# Side-chain changes in a minibinder against ribonuclease VapC

The starting design is a 71-residue helical minibinder that lays its second helix against the archaeal ribonuclease VapC. All structures and binding effects described here are computed, and none is measured.

Target sequence: MKKLIDTSALVENLRRGVLEEGALSVITLIEVLRGVSEGKRESVKSLLEESYAILGIDNRVVLAYCELYSELRKRGELVPDADLLVAATALAHGLTLVTKDRHFERLEKYGLKLELRS

Starting binder sequence: SEEEDRRLEQEAKRKLRAGEKKARAIKETGDKKADRAAQAHIRAFKIMLLLGKTEEQYRDFIAIIEKFLAQ

Computed backbone of the complex, before any changes:
Amino acid sequence: MKKLIDTSALVENLRRGVLEEGALSVITLIEVLRGVSEGKRESVKSLLEESYAILGIDNRVVLAYCELYSELRKRGELVPDADLLVAATALAHGLTLVTKDRHFERLEKYGLKLELRS
Amino acid sequence: SEEEDRRLEQEAKRKLRAGEKKARAIKETGDKKADRAAQAHIRAFKIMLLLGKTEEQYRDFIAIIEKFLAQ
């Protein structure tokens, strides 16, 4: 397992009828499930959990988040917390973040490994 | 319309079953790479079906499955 796949890349992969091997942040799981009707939520959750390792916000992610937040705040470069938690998850687990969102490019200087998709 | 959405949802379900049959046939060949690829497609199709709401989404889904079936 080498990749953390965010919501943007996950949705694009699904549109193409493929699942890419990797992990999801629990933030990505939430973002998908909040857009699903209540009657289908458990089924979608189960399928995603069968297909991906779901990475929670453990102690390493907490520390990575705080370091990243501190650096970004100093520079006036803060991003939404959801994006920051996803980046922190990738950093804490040494994973490459796969995304369509160019916002993450500025985080590469803090050690984020990034695979941008078009 | 709601009737057209339901009709397309049912067609999508039929195509998924055909895809599952193909995936089982691929598994029976013993080709592990093809099996992993087919299973990844089937999981994606199941998620897509559950996320579907509109006629356009179901038509897109059916087109993707048909591409898989034609391989």

Along helix 2, binder Ala44 meets the target loop of Gly17, Val18 and Leu19, while binder Ile47 sits among target Leu14, Leu47 and Leu48. Binder Leu50 and Leu51 cover target Val44, and the nearby binder Lys53 hydrogen-bonds to the backbone of target Gly35. Helix 3 reaches target Arg16 through binder Ile64.

Each mutant is compared with the parent, meaning the best design up to that point.

## E4L

Binder Glu4, on helix 1, has no lasting contact with the target. What does leucine do here?

Predicted affinity is about the same, and the parent stays. Leu4 is also away from the interface, which probably explains the indifference.

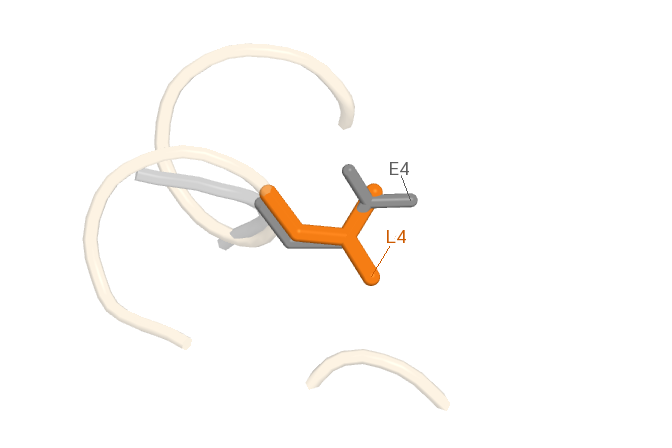
E4L, with no target residue near enough to draw; close-ups show the old side chain in gray, the new in orange and target residues in blue. Dashes in these pictures mark polar contacts in a single prediction; the text goes by what most predictions agree on, which may be fewer bonds.

## I64Q

Binder Ile64, on helix 3, rests against target Arg16. How does polar glutamine compare?

The model finds little difference, so the mutation is dropped. Gln64 still meets Arg16, and binder Asp60 gains a salt bridge to target Arg15. This spot seems not to require a hydrophobic residue.

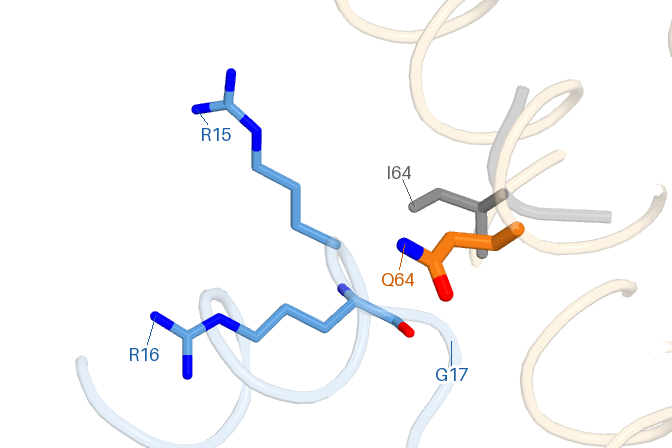
I64Q beside target Arg15, Arg16 and Gly17.

## H41L and F45Q

On helix 2, binder His41 hydrogen-bonds to the backbone of target Gly17, which binder Phe45 only grazes. What follows when they become leucine and glutamine?

This mutant is far less likely to bind, by the model, and is discarded. It has no reliable placement on the target. Leucine's side chain cannot hydrogen-bond, and losing Phe45 may loosen the binder's own packing, but the two effects cannot be separated.

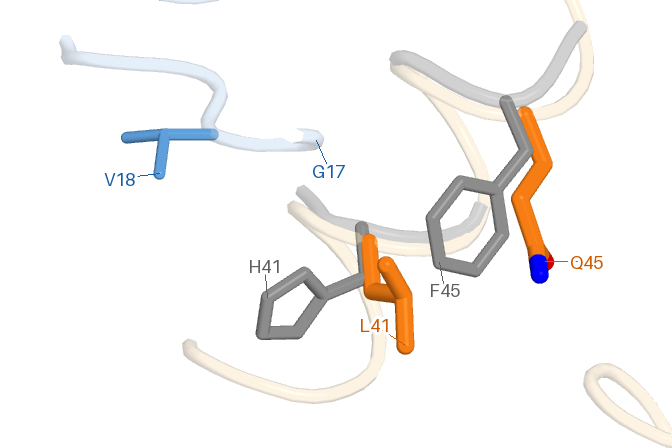
H41L and F45Q near target Gly17 and Val18.

## A44F

Binder Ala44 presents a methyl group to target Gly17, Val18 and Leu19. What happens with a phenyl ring added?

Predicted affinity is far higher, and this mutant becomes the parent. Phe44 keeps the loop contacts and extends to target Asn13 and Leu14. Binder Arg43 now lies against target Leu47 and Glu50, and binder Met48 against Gly17, although His41 loses its hydrogen bond. The ring probably fills hydrophobic space that alanine leaves empty.

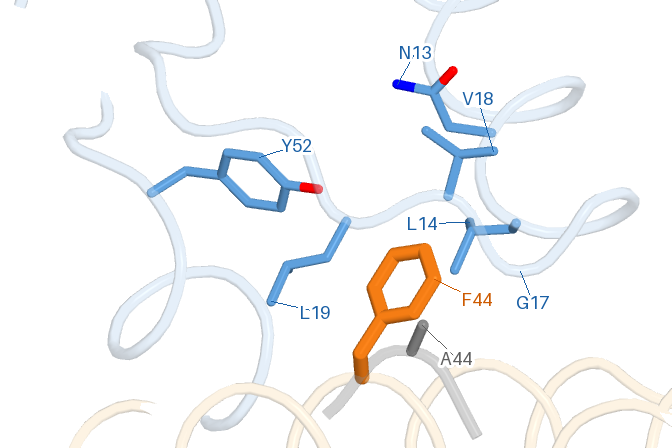
A44F among target Asn13, Leu14, Gly17, Val18, Leu19 and Tyr52.

## D60V

Binder Asp60, on helix 3, holds no steady contact in this parent. Does valine change anything?

It does: predicted affinity is higher, and D60V is carried forward. Val60 leans on target Arg16, plausibly using the nonpolar stretch of that side chain. The gain comes even though binder Phe44 lets go of target Asn13, and binder Met48 of target Leu14.

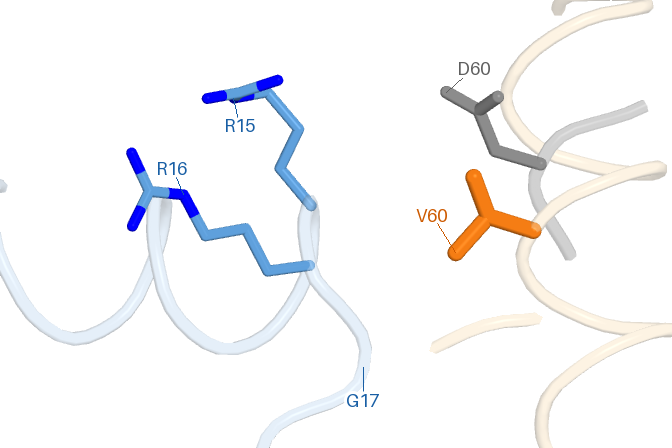
D60V beside target Arg15, Arg16 and Gly17.

## F44I

Binder Phe44 now touches target Leu14, Gly17, Val18 and Leu19. How does isoleucine fare in its place?

The model makes binding far less likely, so Phe44 stays. Ile44 misses Val18 but keeps the rest, and binder Ile64 settles against target Arg16. Hydrophobicity alone appears insufficient, as a short, β-branched side chain probably fits the loop less well than a flat ring.

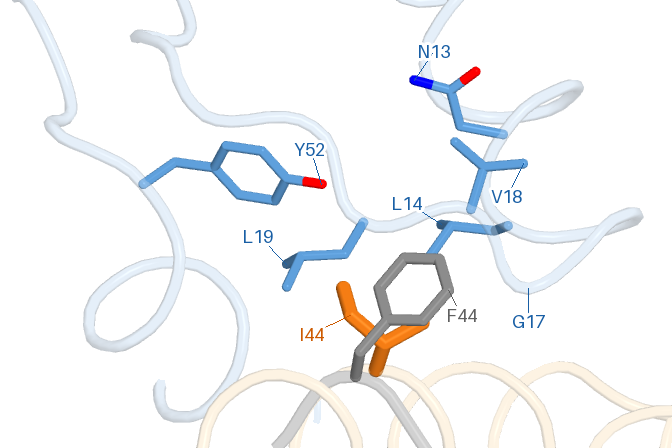
F44I facing target Leu14, Gly17, Val18 and Leu19.

## R43E

Binder Arg43, on helix 2, lies along target Leu47 and Glu50. What does reversing its charge do?

Predicted affinity is far lower, and the parent is retained. No dependable bound arrangement emerges, so the new contacts are unknown. Repulsion between the new glutamate and target Glu50 is a reasonable guess, along with the loss of arginine's reach.

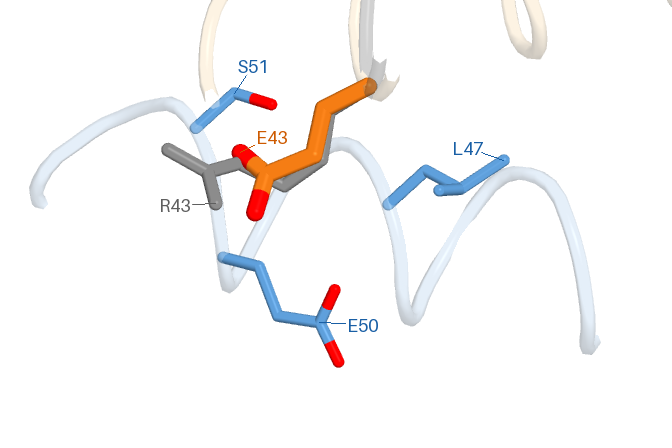
R43E laid onto the parent's pose, near target Leu47, Glu50 and Ser51.

## H41Y

In this parent, binder His41 rests on target Leu19. Does tyrosine's larger ring matter?

Modelled binding hardly moves, and His41 remains. Tyr41 touches the same leucine and nothing new, suggesting that either ring serves.

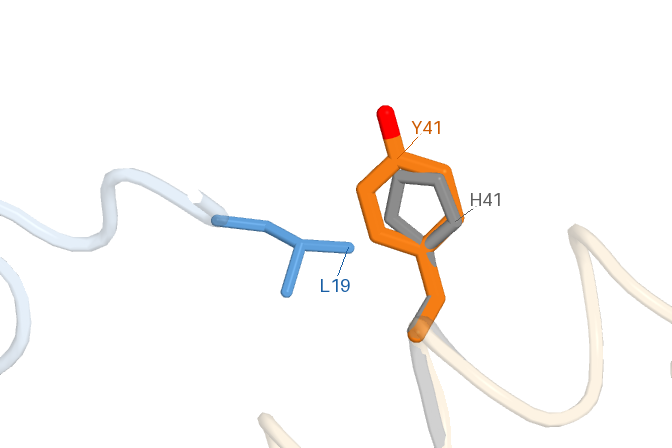
H41Y next to target Leu19.

## F44L

Binder Phe44 spans target Leu14 and the loop from Gly17 to Leu19. What is the effect of leucine here?

Predicted affinity is lower, so the mutation is left behind. Leu44 keeps Gly17 and Leu19 but loses Leu14 and Val18, while binder Ala40 picks up Leu19. The penalty is milder than for isoleucine, which the contacts do not clearly explain; leucine's greater ease in a helix may contribute.

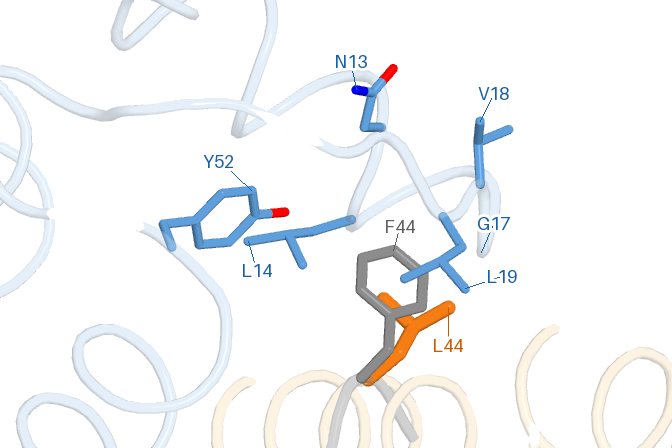
F44L facing target Leu14, Gly17, Val18 and Leu19.

## I64Y

Binder Ile64 now only brushes target Arg16 and Gly17. What comes of placing tyrosine there?

The mutant is about as likely to bind as the parent, by the model, and is not kept. Tyr64 sits against Gly17, but closer contact at this edge apparently adds little.

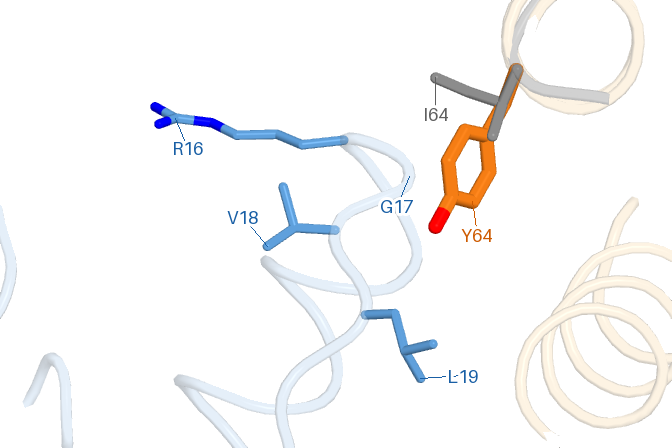
I64Y alongside target Arg16, Gly17, Val18 and Leu19.

## L51M and I64T

Binder Leu51 touches target Val44 from the end of helix 2, while binder Ile64 skims target Arg16 and Gly17. How do methionine and threonine do together?

The pair gives higher predicted affinity, and both enter the parent. Met51 reaches target Leu14 and Val32 as well as Val44, and Thr64 meets Gly17. Flexible methionine may extend further into the hydrophobic patch, though neither mutation is tested alone.

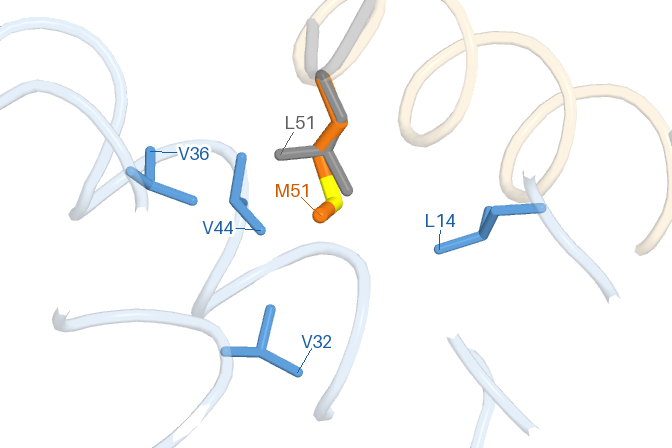
L51M among target Leu14, Val32, Val36 and Val44.

## D5K, F44L and Q57D

Binder Asp5, on helix 1, is off the interface, Phe44 covers target Leu14 and the adjoining loop, and binder Gln57, on helix 3, grazes target Arg15. What results from lysine, leucine and aspartate, respectively?

Predicted affinity is roughly unchanged, and the parent stands. Leu44 again loses Leu14 and Val18, Lys5 finds no partner, and Asp57 only grazes Arg15. Binder Ala40 gains target Leu19, and binder Arg43 hydrogen-bonds to target Ser51. Since F44L alone is unfavorable in the earlier parent, the accompanying mutations or the newer background may offset its cost.

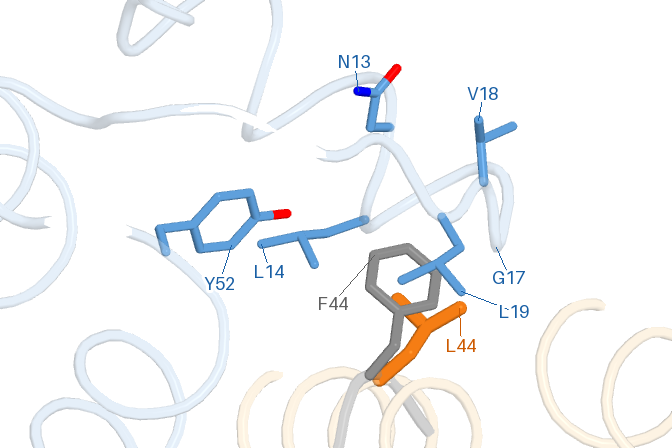
F44L in the triple mutant, near target Leu14, Gly17, Val18 and Leu19.

## R43Y

Binder Arg43 still contacts target Leu47 and Glu50. How does an uncharged aromatic residue compare?

By the model, this mutant is far less likely to bind, so arginine stays. Tyr43 touches Glu50 but not Leu47, and binder Leu50 loses its packing against target Lys40. Together with R43E, this suggests that the site favors a long, positive side chain that can cross the leucine and complement the glutamate.

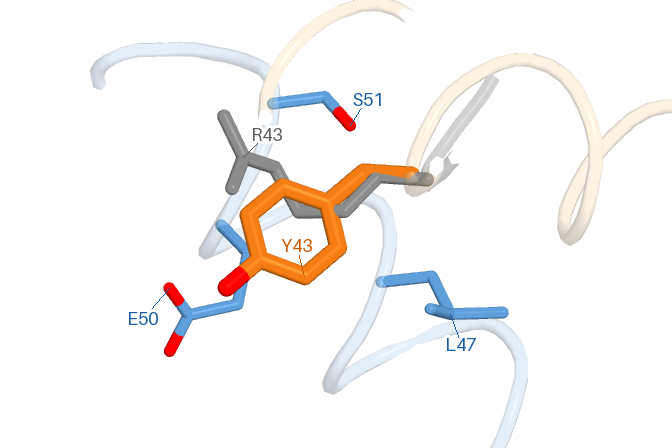
R43Y near target Leu47, Glu50 and Ser51.

## K46R and I47A

Binder Lys46 lies on target Leu47, and binder Ile47 nestles among target Leu14, Leu47 and Leu48. What happens with arginine at 46 and alanine at 47?

Far lower predicted affinity rules the pair out. Arg46 preserves its contact, whereas Ala47 scarcely reaches Leu14 and Leu47 and loses Leu48. A gap in the leucine cluster is the likely cause, although K46R could share the blame.

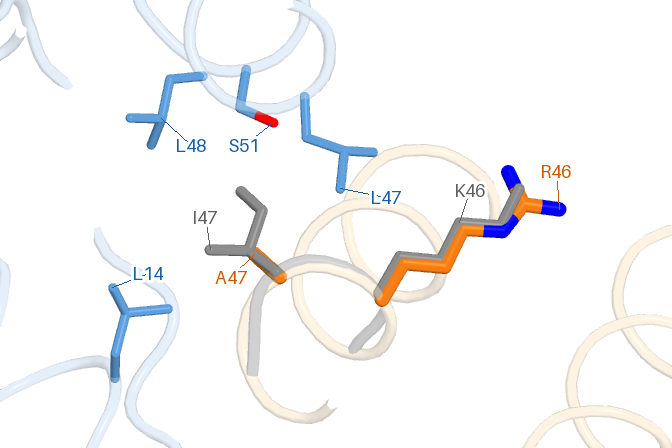
I47A and K46R against target Leu14, Leu47, Leu48 and Ser51.

## D5K, M51T and G52A

Binder Met51 contacts target Leu14, Val32 and Val44, while binder Asp5 and the loop residue Gly52 have no stable target partner. What do lysine at 5, threonine at 51 and alanine at 52 bring?

The mutant is more likely to bind, by the model, and becomes the parent. Thr51 keeps only Val44, and Lys5 and Ala52 stay off the target. Binder Lys53 gains a hydrogen bond to the backbone of target Gly35, while binder Leu50 loses its backbone hydrogen bond to target Lys40 and its contact with target Ser43. These contacts do not readily explain the gain; the helix end and loop may settle differently.

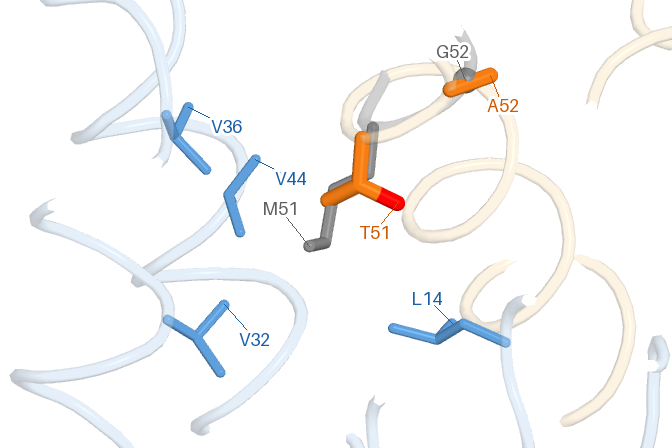
M51T and G52A near target Leu14, Val32, Val36 and Val44.

## T51M, Q57E and K67R

Binder Thr51 touches target Val44, while Gln57 and Lys67 on binder helix 3 make no persistent contact. How do methionine, glutamate and arginine fare in those places?

Predicted affinity stays about level, and none is adopted. Met51 reaches target Leu14, Val32, Val36 and Val44, Glu57 brushes target Arg15, and Arg67 remains free. The hydrogen bond from binder Leu50 to target Lys40 returns as that from binder Lys53 to target Gly35 disappears, so the changes may cancel.

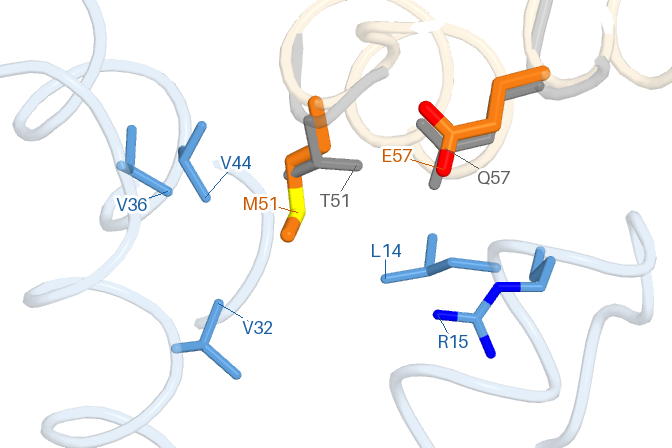
T51M and Q57E with target Leu14, Arg15, Val32, Val36 and Val44.

## What VapC wants from a binder

The best design carries D5K, A44F, L51T, G52A, D60V and I64T. Its predicted affinity is far higher than the starting design's, and its modelled interface is well defined.

Final binder sequence: SEEEKRRLEQEAKRKLRAGEKKARAIKETGDKKADRAAQAHIRFFKIMLLTAKTEEQYRVFIATIEKFLAQ

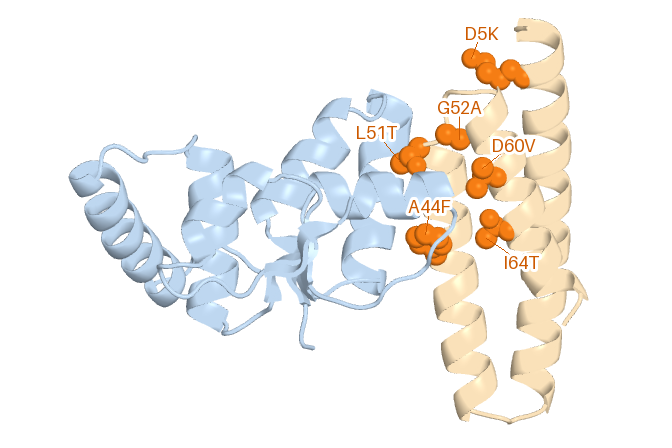
The final complex, with the target pale blue, the binder pale orange and side chains that differ from the start as orange spheres.

The predictions favor an interface carried by binder helix 2. They prefer phenylalanine at 44 against target Leu14 and the Gly17 to Leu19 loop, and arginine at 43 across target Leu47 and Glu50. A bulky hydrophobic residue at binder 47 also appears important, though that evidence comes from a double mutant. On helix 3, valine at 60 is preferred to aspartate beside target Arg16.

Binder position 64 tolerates varied side chains, and 41 accepts histidine or tyrosine. Position 51 covers target Val44 with either threonine or methionine, so broader contact there need not raise predicted affinity. The predictions argue against alanine or isoleucine at binder 44, and less consistently against leucine. They also disfavor glutamate or tyrosine at 43, H41L combined with F45Q, and I47A combined with K46R.